# Side chains at the interface of a minibinder and sigma-70 region 4

The starting design was a 63-residue minibinder with four β-strands, and modelling gave it no definite position on its target, region 4 of sigma-70 from Eubacterium. None of these binders was made or assayed; all structures and binding effects are predictions.

Target sequence: MEQTERKARTLKQKLNDLNRKHRTLKRRAAYLKWEGTPTMGSTIHSFFDCDNIKGTGGHREAESILTELAEVLNQIVIVEGEIQQAEQEIEQATESAKESWLSTEDKIFYLQTVVGFTLNEIADTLGYSHDYVRHIAG

Starting binder sequence: SSPEEQFARVHGVDIREMRLEIFDVGDLRVYAQRAPDGDLQAAFFDKKGDRLEIIDAFTLPPL

Folding the sequences together gives this model.
């Protein structure tokens, strides 16, 4: 049995993966922006007040946070472009199926297996009742 | 408007008093300075457009 073919990503799964990556990156950016805000920051700020032999490069740490945030933001911009493209692919594939000369059964199969819609979403998209689509797909 | 003007507007600072450091991370250009109160101010620009447009900004207090 070829498990790889049954696990091939639909267009919706690709979009879901991108949205998950986008959320992870957004949370990382938010963490970097707010972790630097002192709540009980006198302890962290005391490290920067100590320029003795034990002193740390406090300015270097802030610049490191800024650099990492810039890298995360660059990745966010890239992912947002990929999301827009994936959304356009879903819209184009959906409209092509709706306007095609395929049978109703073949439209349902395409929307389910290539695009990745649920049967309820397919029914809404094609303008059929949910029971009708479930009967055909069954 | 220029990146310097955009920076001044976003952070509410006098453009004539700014002392920006500018560096790149991938396709982003970063403008940053220390404000008089010690805060690190930053703005991020996407280099890939026809002109630089601010995409994000933030302020960090001293760590």
């Amino acid at each position: 049995m070829e498990q790889t073919e049954r696990k091939a990503r639909t267009l919706k799964q690709k979009l879901n993966d991108l949205n998950r990556k986008h959320r992870t990156l957004k949370r990382r950016a938010a963490y970097l922006k707010w972790e630097g805000t002192p709540t009980m920051g006198s302890t962290i700020h005391s490290f920067f007040d100590c320029d003795n032999i034990k002193g740390t490069g406090g300015h270097r740490e802030a610049e490191s946070i800024l650099t990492e945030l810039a890298e995360v933001l660059n990745q966010i911009v890239i992912v947002e472009g990929e999301i827009q493209q994936a959304e356009q692919e879903i819209e184009q594939a959906t409209e092509s199926a709706k306007e095609s000369w395929l049978s109703t059964e073949d439209k349902i199969f395409y929307l389910q297996t290539v695009v990745g819609f649920t049967l309820n979403e397919i029914a809404d998209t094609l303008g059929y009742s949910h029971d009708y689509v479930r009967h055909i797909a069954g | 408007s220029s990146p310097e003007e955009q920076f001044a507007r976003v952070h509410g600072v006098d453009i004539r008093e700014m002392r920006l450091e500018i560096f790149d991370v991938g396709d982003l250009r970063v403008y940053a300075q220390r404000a008089p109160d010690g805060d690190l101010q930053a703005a991020f620009f996407d280099k890939k457009g026809d002109r630089l447009e601010i995409i994000d900004a933030f302020t960090l207090p001293p760590l």

Each variant was built on, and compared with, the best design up to that point, called the parent. Edits always refer to the binder.

## The strands and the C-terminal tail

A32I enlarged an alanine on strand 2, which had no assignable contacts in the unplaced parent. Predicted affinity was lower. The variant had no reliable placement either, so contacts cannot explain the decline.

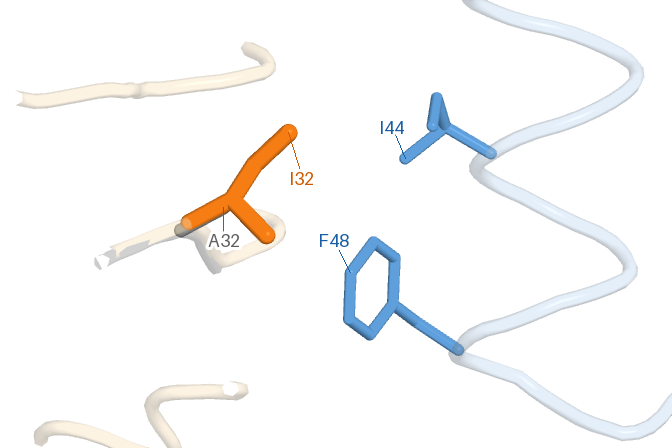
A32I near target I44 and F48, with the parent overlaid on the variant's pose, the old side chain gray, the new one orange and target residues blue. In every panel, a dashed line is a polar contact in that particular model; only those that persist from model to model count as bonds in the text.

I22E+D56S added a charge on strand 1 and removed one on strand 4, again at residues with no known partners. This variant was expected to be a weaker binder. Its position remained uncertain, and the effects of the two edits could not be separated.

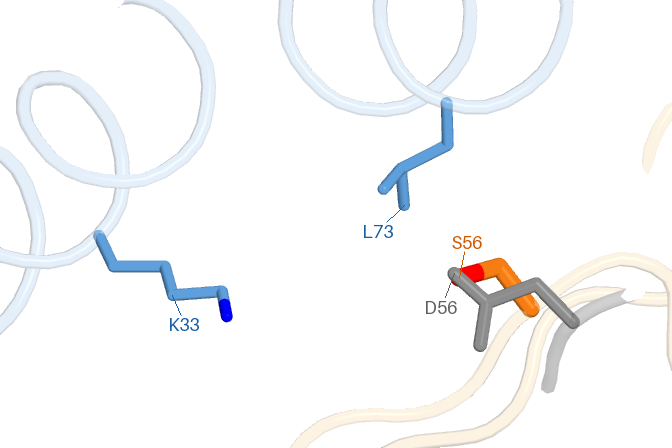
D56S beside target K33 and L73.

D46L+L63Q made a strand 3 residue hydrophobic and the C-terminal residue polar; neither had defined contacts beforehand. Predicted affinity was much higher, and the variant became the parent. The binder now took a definite position, with L46 against target V77 and Q63 hydrogen-bonded to the backbone of target G36. Leucine plausibly suited a valine neighbour better than aspartate did, and glutamine offered a hydrogen-bonding side chain, but neither edit was tried alone.

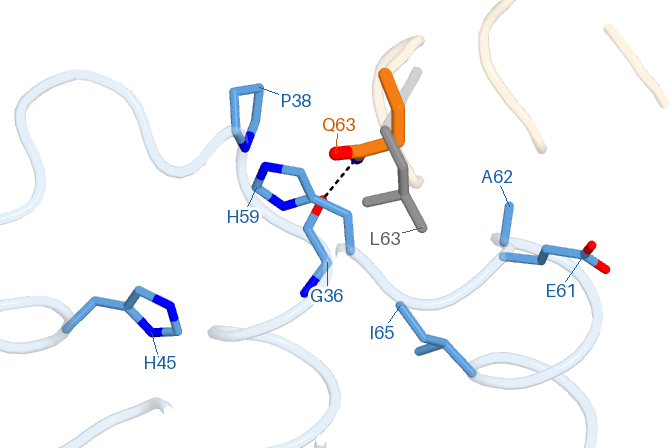
L63Q among target G36, P38, H59 and neighbouring residues.

## The loop and strands along the target helix

L28Q put an amide in place of a strand 2 leucine that rested on target L73 and N74. A much weaker binder was predicted. The variant could no longer be placed reliably, suggesting that this stretch of helix needed a nonpolar partner. Burying an amide is costly unless new hydrogen bonds replace those it made with water.

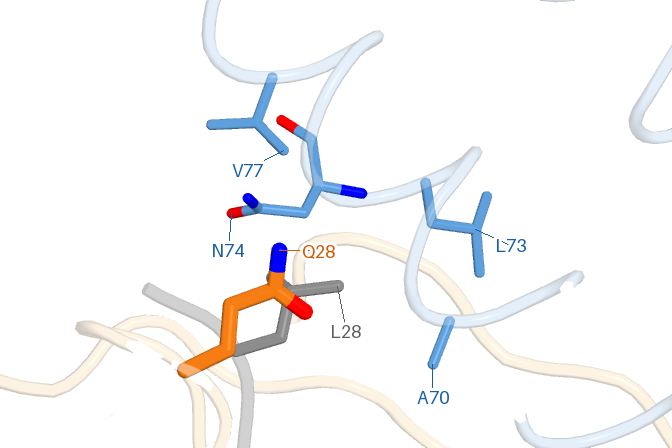
L28Q overlaid on the parent's pose, with target A70, L73, N74 and V77.

G26S+L60V altered a loop glycine that grazed target N74 and a strand 4 leucine that lay against target G36 and A62. Predicted affinity hardly moved, and the parent was kept. S26 still grazed N74, while the shorter V60 retained only A62. Binder F23 also lost its contact with target L66, and binder D27 its backbone hydrogen bond to target N74, apparently at little net cost.

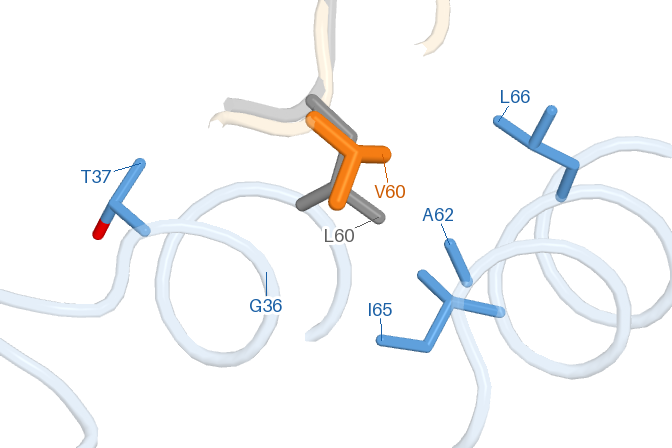
L60V with target G36, T37, A62, I65 and L66.

L28M exchanged the leucine on target L73 and N74 for a more flexible hydrophobic residue. The variant was expected to bind about as well as the parent and was not adopted. Methionine kept both contacts and reached target A70, although the backbone bond from binder D27 disappeared. Set beside L28Q, this suggested that nonpolar character mattered more here than leucine's exact shape.

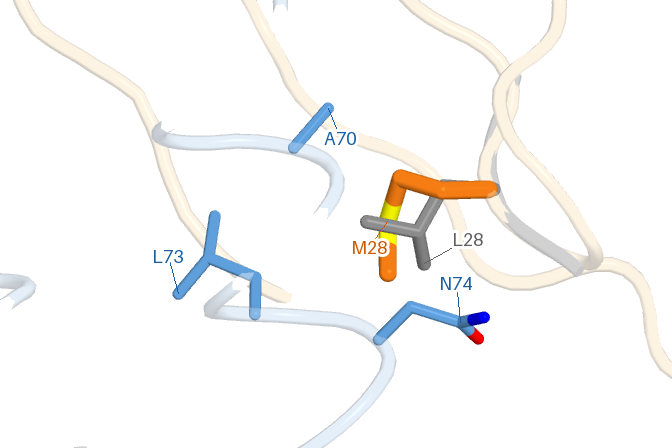
L28M with target A70, L73 and N74, the parent overlaid on the variant's pose.

V25N+D27Q replaced a strand 1 valine touching target A70 and E71, and the loop aspartate whose backbone bonded to target N74. There was no appreciable change in predicted affinity, so the parent stayed. Both new residues kept those contacts. Position 25 evidently had room for a polar group, and a main-chain hydrogen bond can survive a change of side chain.

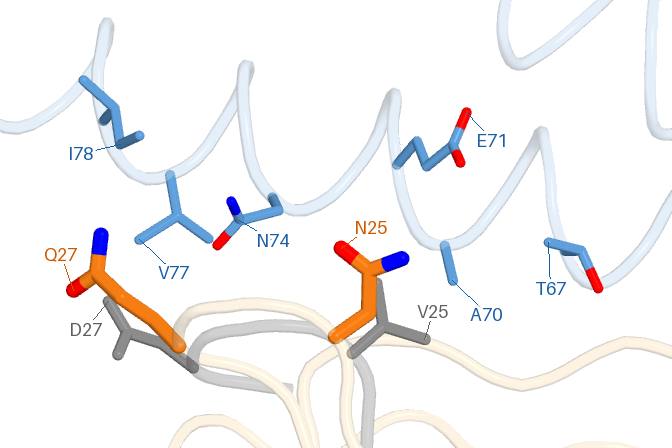
V25N+D27Q along the target helix around A70, E71 and N74.

## The middle of the sheet and the tail

F44V shrank a strand 3 residue whose ring contacted target L66, L69, A70 and L73. The variant was expected to be a stronger binder and became the parent. Valine touched only L73, but binder V30 and L60 now reached target L66, and binder L40 reached target E63. The ring may have propped the surfaces apart, so that removing it let the rest of the sheet settle.

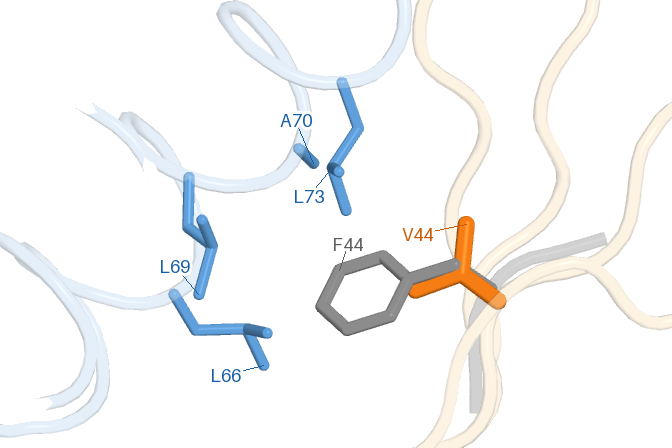
F44V facing target L66, L69, A70 and L73.

L28F+Q63K enlarged the leucine on target L73 and N74 and put a charge on the terminal side chain, which in this parent lay against target H59, R60 and E61. Predicted affinity was far lower. No dependable placement remained. Crowding by the ring or repulsion between lysine and target R60 could have contributed, but the pair did not distinguish them.

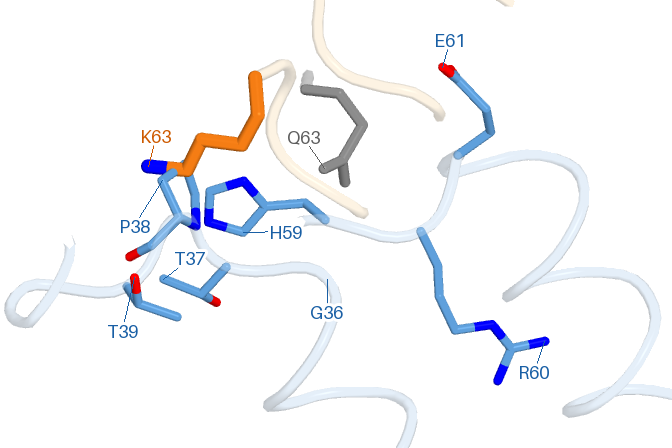
Q63K overlaid on the parent's pose, near target H59, R60 and E61.

Q41E+P61K changed a strand 3 glutamine with no persistent target contact and a tail proline resting on target T37. Expected binding was essentially unchanged, and neither edit was retained. E41 found no lasting partner and K61 only brushed target A62, so neither new charge appeared to add a useful interaction.

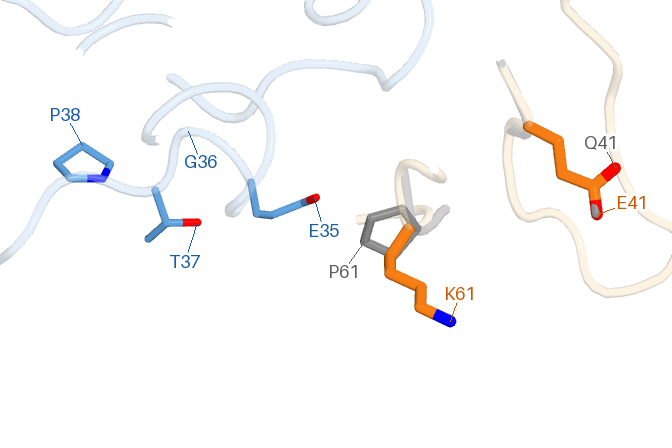
Q41E+P61K with target E35, G36, T37 and P38.

## The charged residues facing target K33 and E63

D56Y substituted tyrosine for the strand 4 aspartate that formed a salt bridge with target K33. This was expected to be a much weaker binder. The ring found target L73, but the salt bridge was gone. Because the edit stood alone, it gave good reason to think that extra packing could not replace the charge pair.

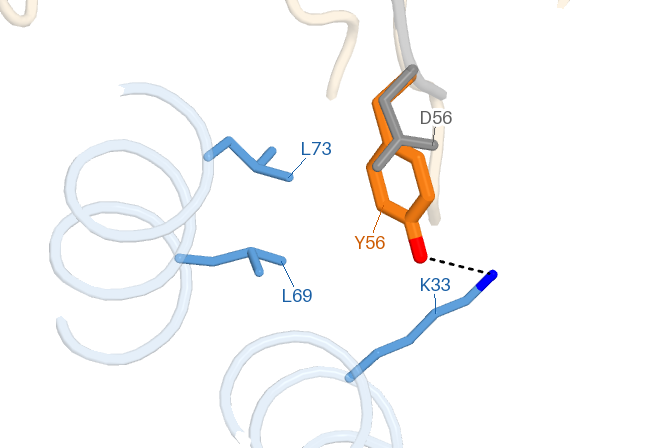
D56Y with target K33, L69 and L73.

R34I+D56L put hydrophobic residues in place of the strand 2 arginine paired with target E63 and the aspartate paired with target K33. Predicted affinity fell sharply. The binder lost its defined position, consistent with the salt bridges helping to align the sheet, although the share due to R34I was unknown.

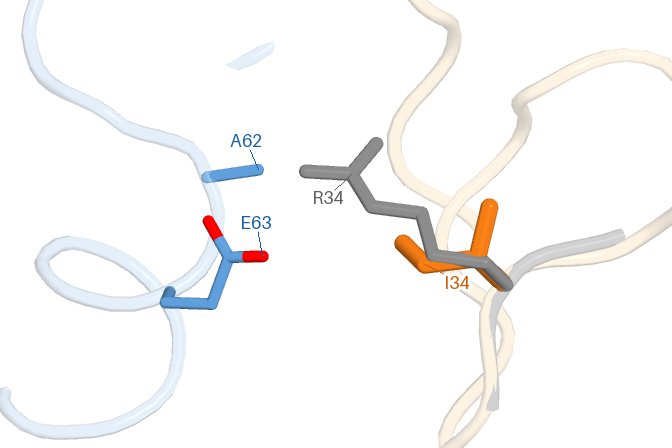
R34I overlaid on the parent's pose, beside target A62 and E63.

V44M+D56W enlarged both the valine on target L73 and the aspartate bridging to target K33. The prediction was for a far weaker binder. This variant also lacked a settled placement. Losing the charge pair might have been enough, and methionine may also have restored unwanted bulk at position 44.

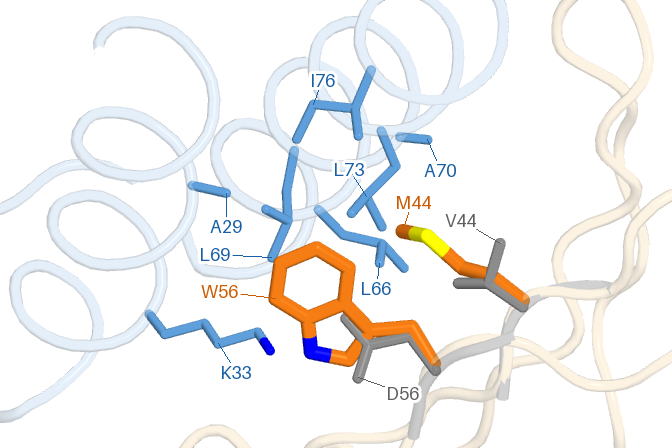
V44M+D56W overlaid on the parent's pose, near target K33, L66, L69 and L73.

## The loops near target N74 and G36

G26H gave a side chain to the loop glycine that lightly touched target N74. Predicted affinity stayed about level, leaving the parent in place. Histidine leaned on N74 and hydrogen-bonded to target E71, while binder D27 lost its backbone bond to N74. The gains and the loss may have cancelled.

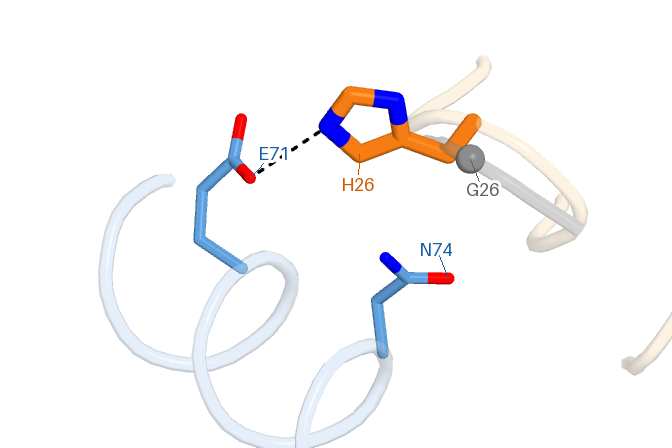
G26H beside target E71 and N74.

D27L+P61K replaced the aspartate whose backbone bonded to target N74 and the proline on target T37. Predicted affinity was higher, and both edits passed into the parent. L27 preserved the backbone bond. K61 lay against target T37 and P38 and formed a main-chain hydrogen bond with the backbone of target G36, which binder L60 now contacted too.

Replacing proline frees the backbone and restores an amide hydrogen, which may have helped the tail fit the target loop. Yet P61K had brought no predicted gain alongside Q41E, so the benefit could be assigned only to the pair.

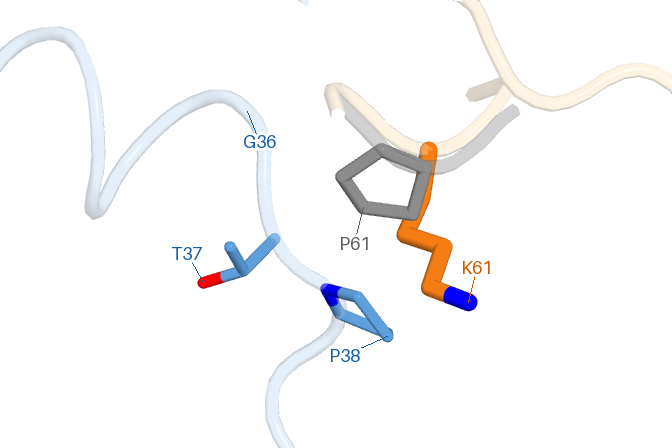
P61K against target G36, T37 and P38.

## The face of the sheet and its margins

L40Y+D56F placed aromatic rings at the strand 3 leucine touching target A62, E63 and L66 and at the aspartate paired with target K33. Much weaker binding was expected. Y40 kept the leucine's partners, whereas F56 traded the salt bridge for contact with target L73. The resemblance to D56Y made position 56 the likelier cause, without showing that Y40 was harmless.

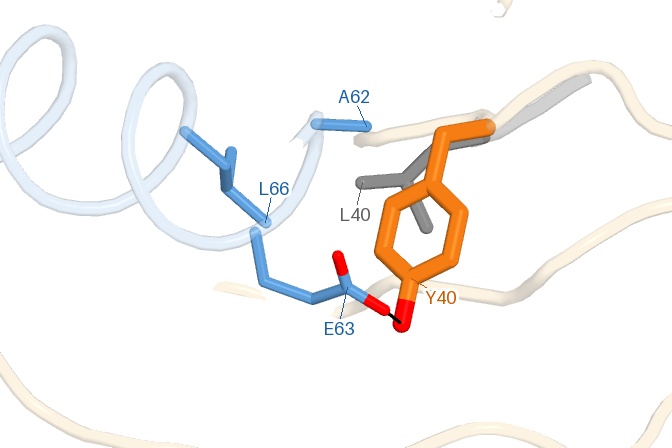
L40Y with target A62, E63 and L66.

L28F+F58L added a ring at the leucine on target L73 and N74 and removed one from strand 4, where it contacted target K33, L66 and L69. Predicted affinity was far below the parent's. F28 extended its reach to target V77, but L58 held only L69. Binder V44 lost target L73, while binder F23, L27 and A42 gained target T67, V77 and L66, respectively. The sheet may have shifted into a poorer fit, through either edit or both.

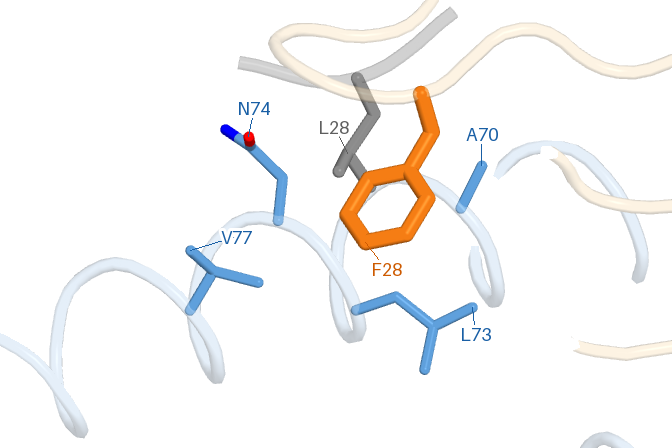
L28F with target A70, L73, N74 and V77.

E21R+D37N reversed a charge on strand 1 and neutralized one in a loop, at residues with no consistent target partner. The variant was predicted to bind much like the parent, which was retained. Neither new side chain engaged the target, probably explaining why the shift in charge mattered so little.

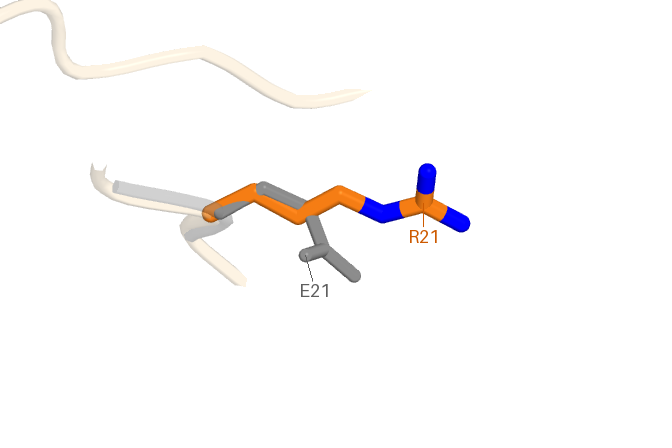
E21R, with no target residue near enough to be drawn.

L27P+L40R changed the loop leucine whose backbone bonded to target N74 and the leucine against target A62, E63 and L66. Predicted affinity was much lower. Proline, which has no amide hydrogen, touched N74 without bonding to it. R40 kept A62 and formed a salt bridge with E63 but left L66; meanwhile binder R34 lost its own bridge to E63, and binder V30 lost L66. The new charge pair seemed merely to displace an existing one at the expense of packing, though proline may have shared the blame.

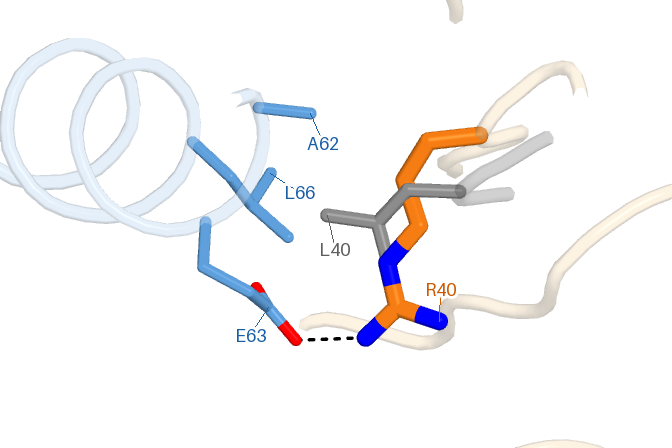
L40R with target A62, E63 and L66.

## The whole interface

The best design was the D27L+P61K variant, which carried D27L+F44V+D46L+P61K+L63Q relative to the start. It had a confidently modelled interface and was expected to be a much stronger binder than the starting design.

Final binder sequence: SSPEEQFARVHGVDIREMRLEIFDVGLLRVYAQRAPDGDLQAAVFLKKGDRLEIIDAFTLKPQ

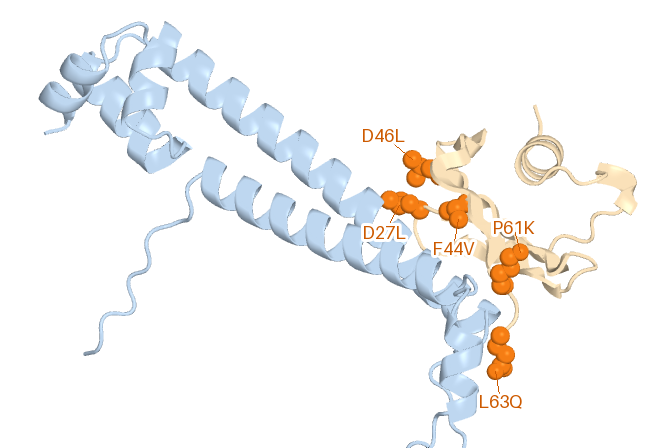
The final complex, with the target pale blue, the binder pale orange and side chains that differ from the start as orange spheres.

The predictions favored a hydrophobic sheet face laid along the target helix from A62 to N74. Binder F23, V30, L40, F58 and L60 gathered around target L66, while binder L28 and V44 covered target L73. Position 28 suited leucine or methionine, and position 44 did better with compact valine than with phenylalanine. Two salt bridges accompanied this packing, binder D56 to target K33 and binder R34 to target E63, with the firmer evidence for keeping the aspartate.

In the loops, the favored design used backbone hydrogen bonds from binder position 27 to target N74 and from position 61 to target G36, with proline at neither. Leucine at 46 and glutamine at 63 were favored as a pair, although in the final model L46 was no longer among the contacts and Q63 rested on target H59. Binder positions 21, 25, 26, 37 and 41 tolerated the edits tried.

The predictions argued against a polar residue at 28, a bulky ring at 44 and trading the charge at 56 for hydrophobic contact. Phenylalanine at 28, isoleucine at 34, leucine at 58, proline at 27 and arginine at 40 also warranted caution, though each was seen only alongside another edit.